# Antibody substitutions against an ArnR1-like winged helix protein

The target is an archaeal ArnR1-like winged helix-turn-helix domain-containing protein.

Target sequence: MDIYSEILEALKRRGPTKITRVSYAVGLPVDRIKRFLTDLSSFGLVRILTGEDTSYSITHRGIEFLEAYWKLAGFLKFIGEKTTLERDSGEL

Starting antibody Fv, numbered sequentially within VH and VL: VH: QVQLQQSGPRLVRPSQTLSLTCAISGDSVTSSSAFWNWIRQSPSRGLEWLGYTAYYNKWYNDYAVSVKSRITVNPDTSRNQFTLQLNSVTPEDTALYYCARSYDDSGLDYWGQGTLVTVSS VL: QSALTQPASVSGSPGQSITISCTGTSSDIGRVNFLSWYQQHPDKAPKVLLYYVSSRASGVSSRFSGSKSGNTASLTISGLQAEDQADYHCSSDGGSAKWVFGGGTKLTVL

This is the structural model for those sequences.
Amino acid sequence: MDIYSEILEALKRRGPTKITRVSYAVGLPVDRIKRFLTDLSSFGLVRILTGEDTSYSITHRGIEFLEAYWKLAGFLKFIGEKTTLERDSGEL
Amino acid sequence: QVQLQQSGPRLVRPSQTLSLTCAISGDSVTSSSAFWNWIRQSPSRGLEWLGYTAYYNKWYNDYAVSVKSRITVNPDTSRNQFTLQLNSVTPEDTALYYCARSYDDSGLDYWGQGTLVTVSS
Amino acid sequence: QSALTQPASVSGSPGQSITISCTGTSSDIGRVNFLSWYQQHPDKAPKVLLYYVSSRASGVSSRFSGSKSGNTASLTISGLQAEDQADYHCSSDGGSAKWVFGGGTKLTVL
């Protein structure tokens, strides 16, 4: 989940991107990134652009996925912070 | 409103080049996420995708294997249009030719009116 | 041979529901959501009805619905009307924008 979102975020920021740039941006080997890009393409979150060379682009559904991911992540962080503060208050 | 208007000759002799033009209004040929496609239709083969041009900070093209050696799809940004060139045509290239936009994941959402091209001597 | 298999024809009476199938491979249908359906009346260009398996294009009636199970996609038309008599095409691009089409299905409204 986090790796998918990191790849999608890199593509959103950079536009169409070759696999070596995605590998550098995410900090994972090309063979690992290729598997994640294959998954993302099958989910409809990434488009493959072919021609002289191959690039990858985020789709509108990929952007929607990122927005949903950020909303959920923000909610979970808020819940975690509240739970930690309540435990740390030390009510015995 | 996006509209696609086709033009080009309806009769082409065998071995010549088939050239068709698709003029775009309501959108730009450089619009991000848009693919500008050519499709043809015949009774024997049904609908057949031929190729696209698309702009994502540079031009990308891809073509159907069946025509890859003979086809070129080119954008024309100054006229906001794109063209089909199909070289070395035969009577088997006789078909109704359409241009169409596909937009990211939305399928082929706008189509030209179609051009019936006959390849005959 | 079409890459996607559709029945050549289907028929139904006004008010009925009908379903048109489209079968392909896992790479064309099963594992890909770039799937669309087109309606084509005689002497007219195709018109997109559904995309992304089940999303309706702008202005398309809720009587048209789509689904996918395994390697088979389905278009369902409920409450058939005389105007629904047309050819219906399924299509997939496999994730690379290289579209493949079914052979088409002629719908007759009796």

All structures and effects described here come from computation, not from experiment.

## 1. VL D93M

Q: What happens when methionine replaces the aspartate at VL 93, in CDR-L3?

A: Predicted affinity falls. VL D93 forms a salt bridge with target R47, which an uncharged methionine cannot do. That loss is the likely cause, although the modelled geometry with methionine is too uncertain to interpret. The starting design remains the parent sequence.

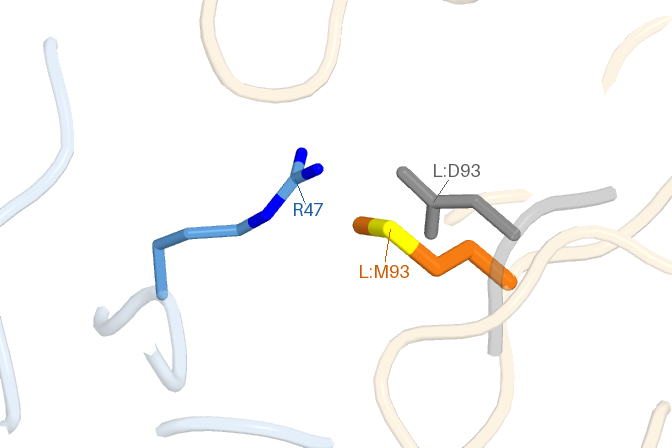
VL D93M beside target R47, with the old side chain in gray, the new one in orange and the target in blue. Each close-up shows one of several predicted models, with close polar atoms joined by dashes; only those that persist from model to model count as bonds in the text.

## 2. VL S96T

Q: Does adding a methyl group to CDR-L3 through VL S96T matter?

A: Predicted affinity stays about the same. Serine only grazes target R47 and I48, whereas threonine rests against I48. The closer contact brings no clear benefit, and serine stays.

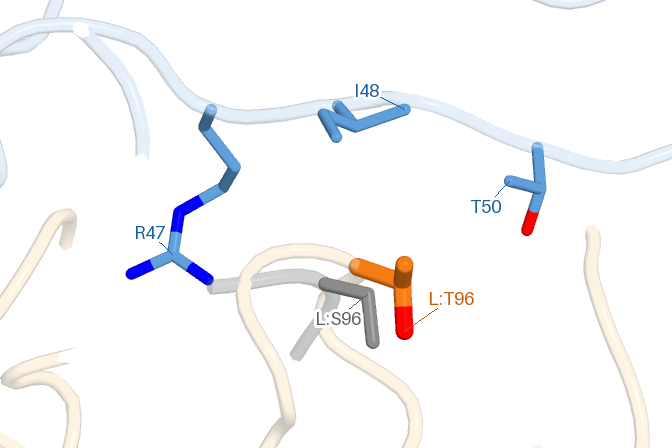
VL S96T with target R47, I48 and T50.

## 3. VH S102N

Q: How does the design respond to VH S102N in CDR-H3?

A: Predicted affinity rises sharply. Serine has no lasting contact with the target, but the longer asparagine hydrogen-bonds to target R47, whose guanidinium group suits an amide oxygen.

Contacts also appear at target T50: VH Y52 hydrogen-bonds to its backbone, VH Y60 lies against it, and VH N61 makes a backbone-to-backbone hydrogen bond with it. The gain may reflect both the direct bond and this wider adjustment. This variant becomes the parent sequence.

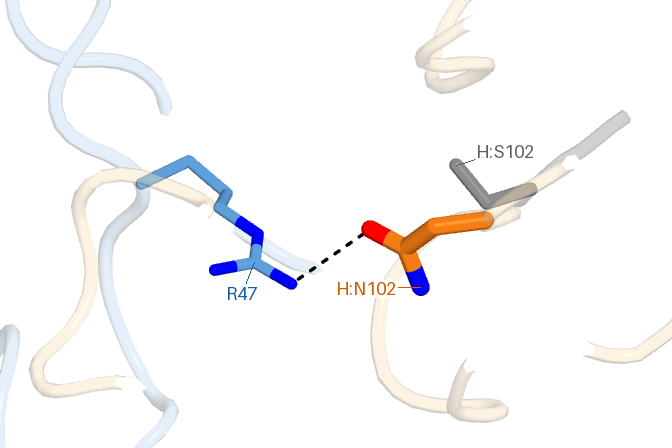
VH S102N with target R47.

## 4. VH S33Y

Q: What follows when VH S33Y puts an aromatic ring in CDR-H1?

A: Predicted affinity rises. Where serine made no consistent contact, tyrosine lies against target H60, and VH Y103 gains contact with the same histidine. The ring probably covers surface that serine cannot reach. The substitution joins VH S102N in the parent sequence.

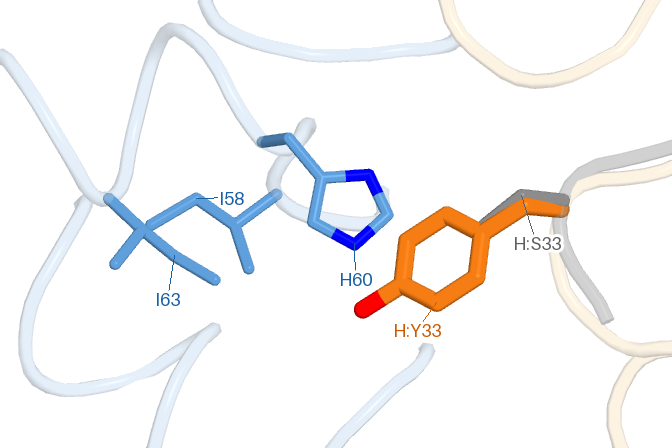
VH S33Y with target I58, H60 and I63.

## 5. VL S96N

Q: How does asparagine compare with serine at VL 96 in CDR-L3?

A: There is little change in predicted affinity. In the current parent sequence, serine already sits against target I48, and asparagine does likewise without adding a hydrogen bond to the target. Serine is retained.

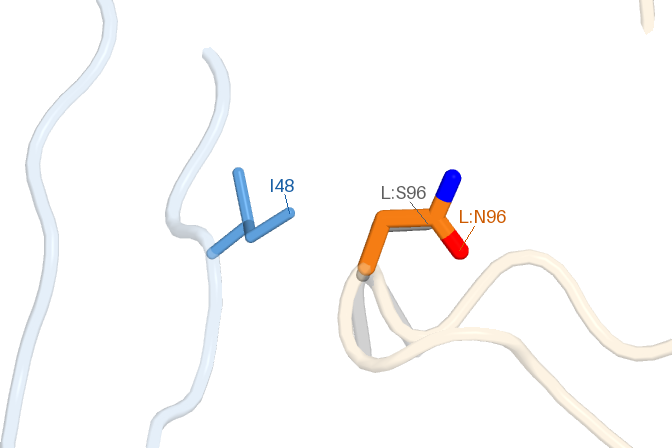
VL S96N with target I48.

## 6. VH D105L/VL S96T

Q: What is the combined effect of VH D105L in CDR-H3 and VL S96T in CDR-L3?

A: With this pair, predicted affinity falls. Leucine still touches target R61 but gives up the aspartate's salt bridge to it, while the contact at VL 96 moves from target I48 to T50. VH Y52 and Y60 lose their hold on target T50, and VH Y56 leaves target L49, although VH Y33 and Y60 gain target T59 and P16, respectively.

This variant alone cannot divide the effect between the substitutions. Neither is kept here.

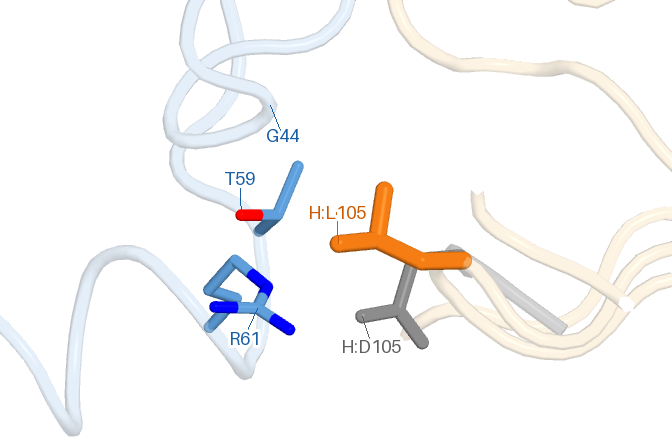
VH D105L with target G44, T59 and R61.

## 7. VH D105L

Q: What does VH D105L do by itself?

A: Predicted affinity falls, so the threonine is not needed for a decline. Leucine lies against target G44 and R61, with no salt bridge. VH Y60 also loses its contact with target T50 and its hydrogen bond to target S55, and the backbone bond between VH N61 and target T50 disappears. In this setting, the nonpolar contact apparently does not repay those losses. The parent sequence stands.

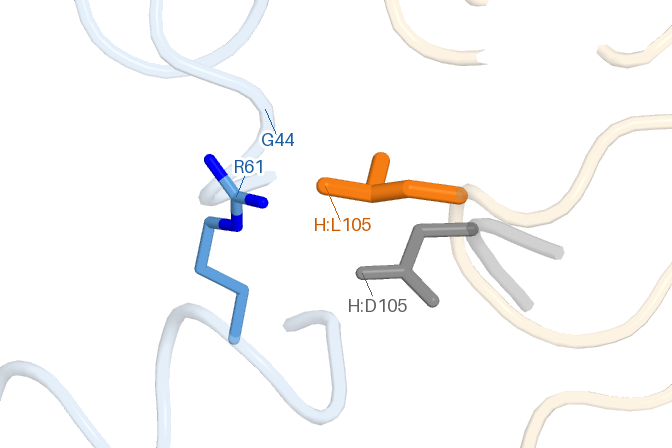
VH D105L with target G44 and R61.

## 8. VH D104E

Q: VH D104E keeps a negative charge in CDR-H3 and lengthens the side chain by one carbon. What results?

A: Predicted affinity falls steeply. Glutamate preserves the backbone hydrogen bond to target R47, the contact with target T59 and H60, and the bond to the H60 backbone. However, it loses the bond to that histidine's side chain. VH Y103 also leaves target H60, and VL N33 loses a bond to the backbone of target F43.

The site seems to depend on aspartate's exact reach, which matching the charge does not reproduce. Aspartate stays.

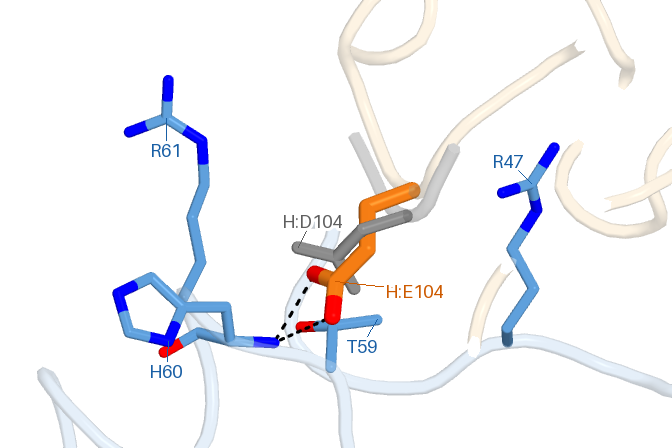
VH D104E with target R47, T59, H60 and R61.

## 9. VL D93P/S96N

Q: How does the design fare with VL D93P/S96N, both in CDR-L3?

A: There is a large fall in predicted affinity. Proline loses the salt bridge to target R47, and asparagine only brushes target I48 and T50. The backbone hydrogen bond between VL G95 and target I48 also goes, as does the bond from VL N33 to target F43.

Since VL S96N alone changed little on this parent sequence, proline is the likelier cause: it removes the charge and may distort the loop. The pair is set aside.

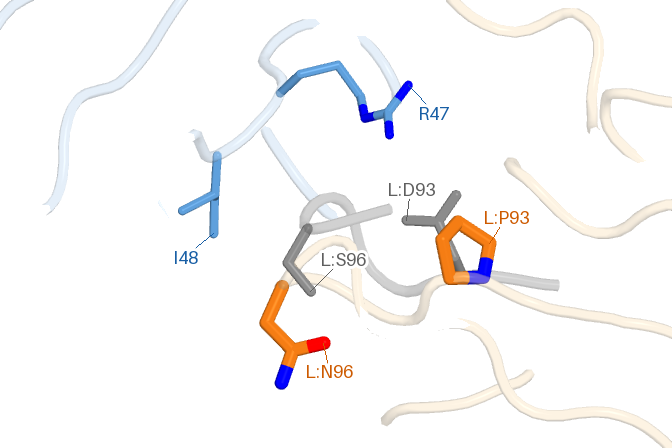
VL D93P/S96N with target R47 and I48.

## 10. VH Y56M

Q: What comes of exchanging a CDR-H2 ring for a flexible chain through VH Y56M?

A: Predicted affinity holds roughly steady. Tyrosine touches target P16, L49 and S57, while methionine keeps only P16. Other binder contacts with target T50 and S55 are lost as new ones form with P16, G51 and T59. These shifts may offset one another, and tyrosine is retained.

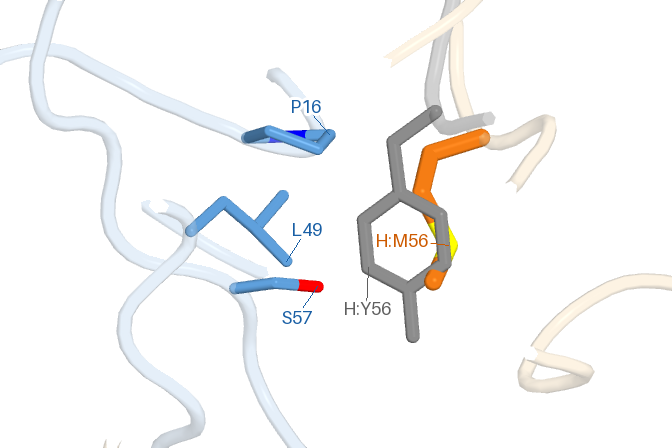
VH Y56M with target P16, L49 and S57.

## 11. VL Y51E

Q: What happens when VL Y51E places an acid in the framework?

A: Predicted affinity falls a long way. Tyrosine only skims target R61, and glutamate finds no stable partner on the target, so direct contacts explain little. VH N102 loses its hydrogen bond to target R47, although VH D105 gains one to the backbone of target R61. The tyrosine may help position CDR-H3, and it stays in the parent sequence.

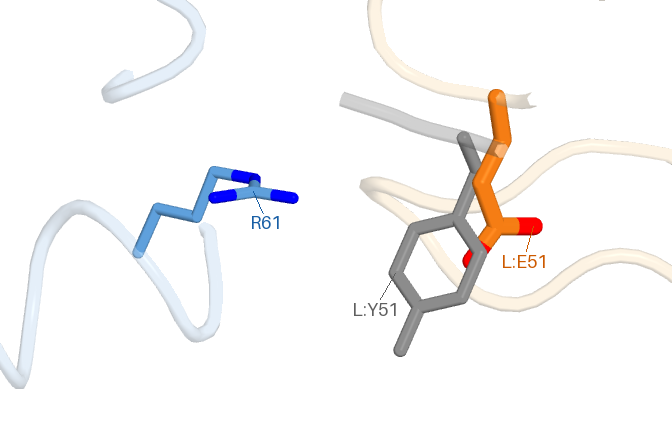
VL Y51E with target R61.

## 12. VL S55Y

Q: Does the bulkier side chain of VL S55Y in CDR-L2 make a difference?

A: Predicted affinity is essentially unchanged. Both residues hydrogen-bond to target R61, and tyrosine also leans against it. The extra surface seems to add little, so the substitution is not carried forward.

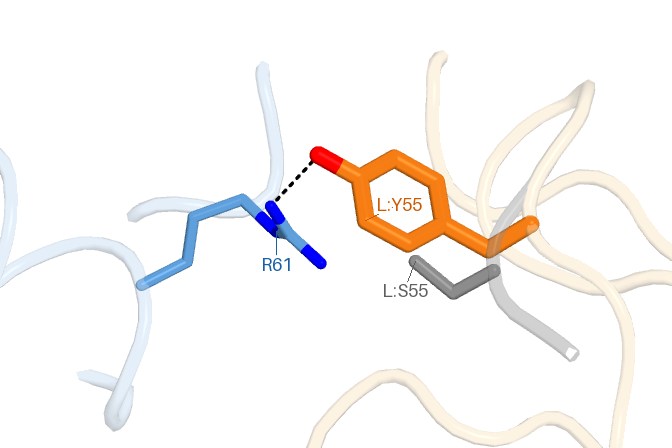
VL S55Y with target R61.

## 13. VH D105G

Q: What is the effect of removing a CDR-H3 side chain with VH D105G?

A: Predicted affinity falls sharply. Glycine loses both the salt bridge and the close contact with target R61, and only grazes target R47. Binder contacts with target T50 and S55 also lapse, despite gains at P16, T59 and the R61 backbone. Glycine offers neither charge nor bulk and may loosen the loop. The parent sequence is unchanged.

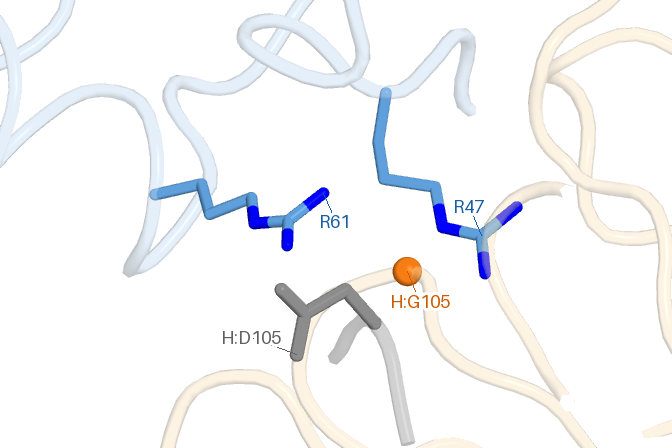
VH D105G with target R47 and R61.

## 14. VH D105L/VL V32G

Q: What results from pairing VH D105L in CDR-H3 with VL V32G in CDR-L1?

A: Predicted affinity rises. Leucine forgoes the salt bridge but nestles among target G44, R47, T59 and R61. VL 32 has only marginal contact with target S42, as either valine or glycine. Elsewhere, the binder gains contacts with target P16, G51 and T59, while VH F35 leaves target R47 and VH Y52 and Y60 leave target T50.

Leucine alone was unfavorable in variant 7, so VL V32G makes the difference in its presence, perhaps by letting the loops settle so that leucine fits more fully. VL V32G is untested on its own. Both substitutions enter the parent sequence.

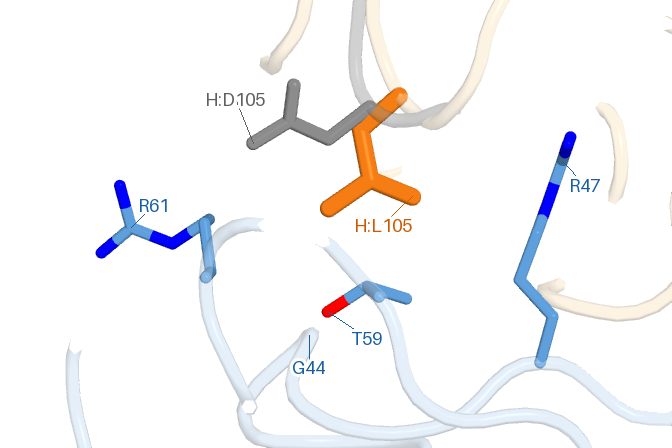
VH D105L with target G44, R47, T59 and R61.

## 15. VH Y60P

Q: How does the design respond when VH Y60P introduces proline into CDR-H2?

A: Predicted affinity hardly moves. Tyrosine rests on target P16 and L49, whereas proline scarcely reaches L49. Some binder contacts with target I48, T59 and H60 are lost too. Possibly in compensation, VH F35 and VL A97 meet target R47, and VH D104 hydrogen-bonds to the backbone of target R61. Tyrosine is kept.

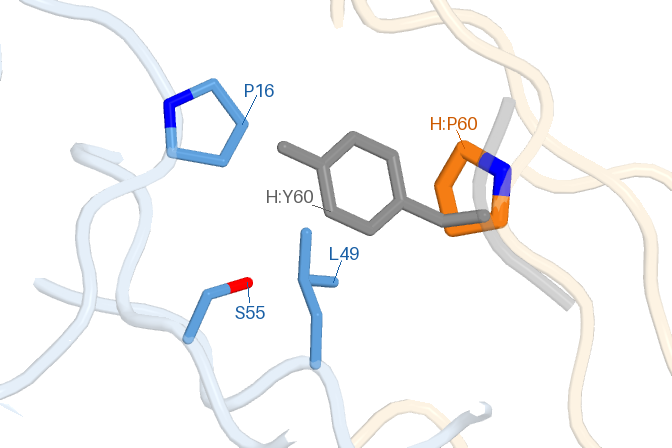
VH Y60P with target P16, L49 and S55.

## The final design

Variant 14 is the best overall, carrying VH S33Y/S102N/D105L and VL V32G. Its predicted affinity is far above that of the starting design, and its interface is modelled with confidence.

Final sequence: VH: QVQLQQSGPRLVRPSQTLSLTCAISGDSVTSSYAFWNWIRQSPSRGLEWLGYTAYYNKWYNDYAVSVKSRITVNPDTSRNQFTLQLNSVTPEDTALYYCARNYDLSGLDYWGQGTLVTVSS VL: QSALTQPASVSGSPGQSITISCTGTSSDIGRGNFLSWYQQHPDKAPKVLLYYVSSRASGVSSRFSGSKSGNTASLTISGLQAEDQADYHCSSDGGSAKWVFGGGTKLTVL

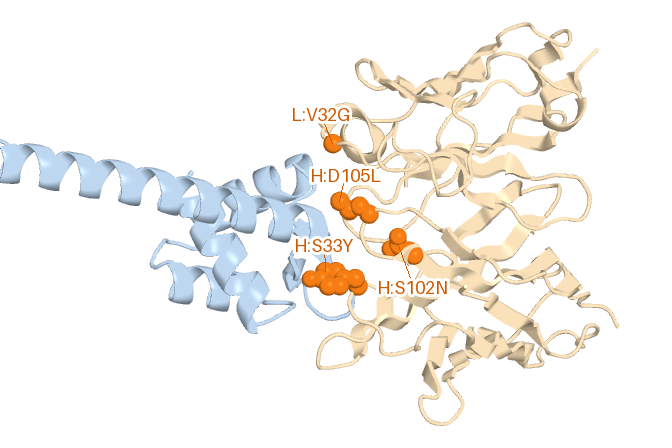
The final complex, with the target in pale blue, the binder in pale orange and the side chains that differ from the start as orange spheres.

## What this target wants from a binder

The predictions favor polar partners for target R47: aspartate at VL 93 for a salt bridge and asparagine at VH 102 for a hydrogen bond, with the VL G95 backbone paired to neighboring target I48. Around target T59 and H60, they favor tyrosine at VH 33 and the short acid aspartate at VH 104. Beside target R61, VH 105 does best as leucine accompanied by glycine at VL 32. With valine at VL 32, aspartate is preferred at VH 105.

The predictions argue against replacing VL D93 with methionine or proline, lengthening VH D104, reducing VH 105 to glycine, or exchanging framework VL Y51 for glutamate. VH 56, VH 60, VL 55 and VL 96 tolerate the single substitutions tried, with no clear gain in predicted affinity.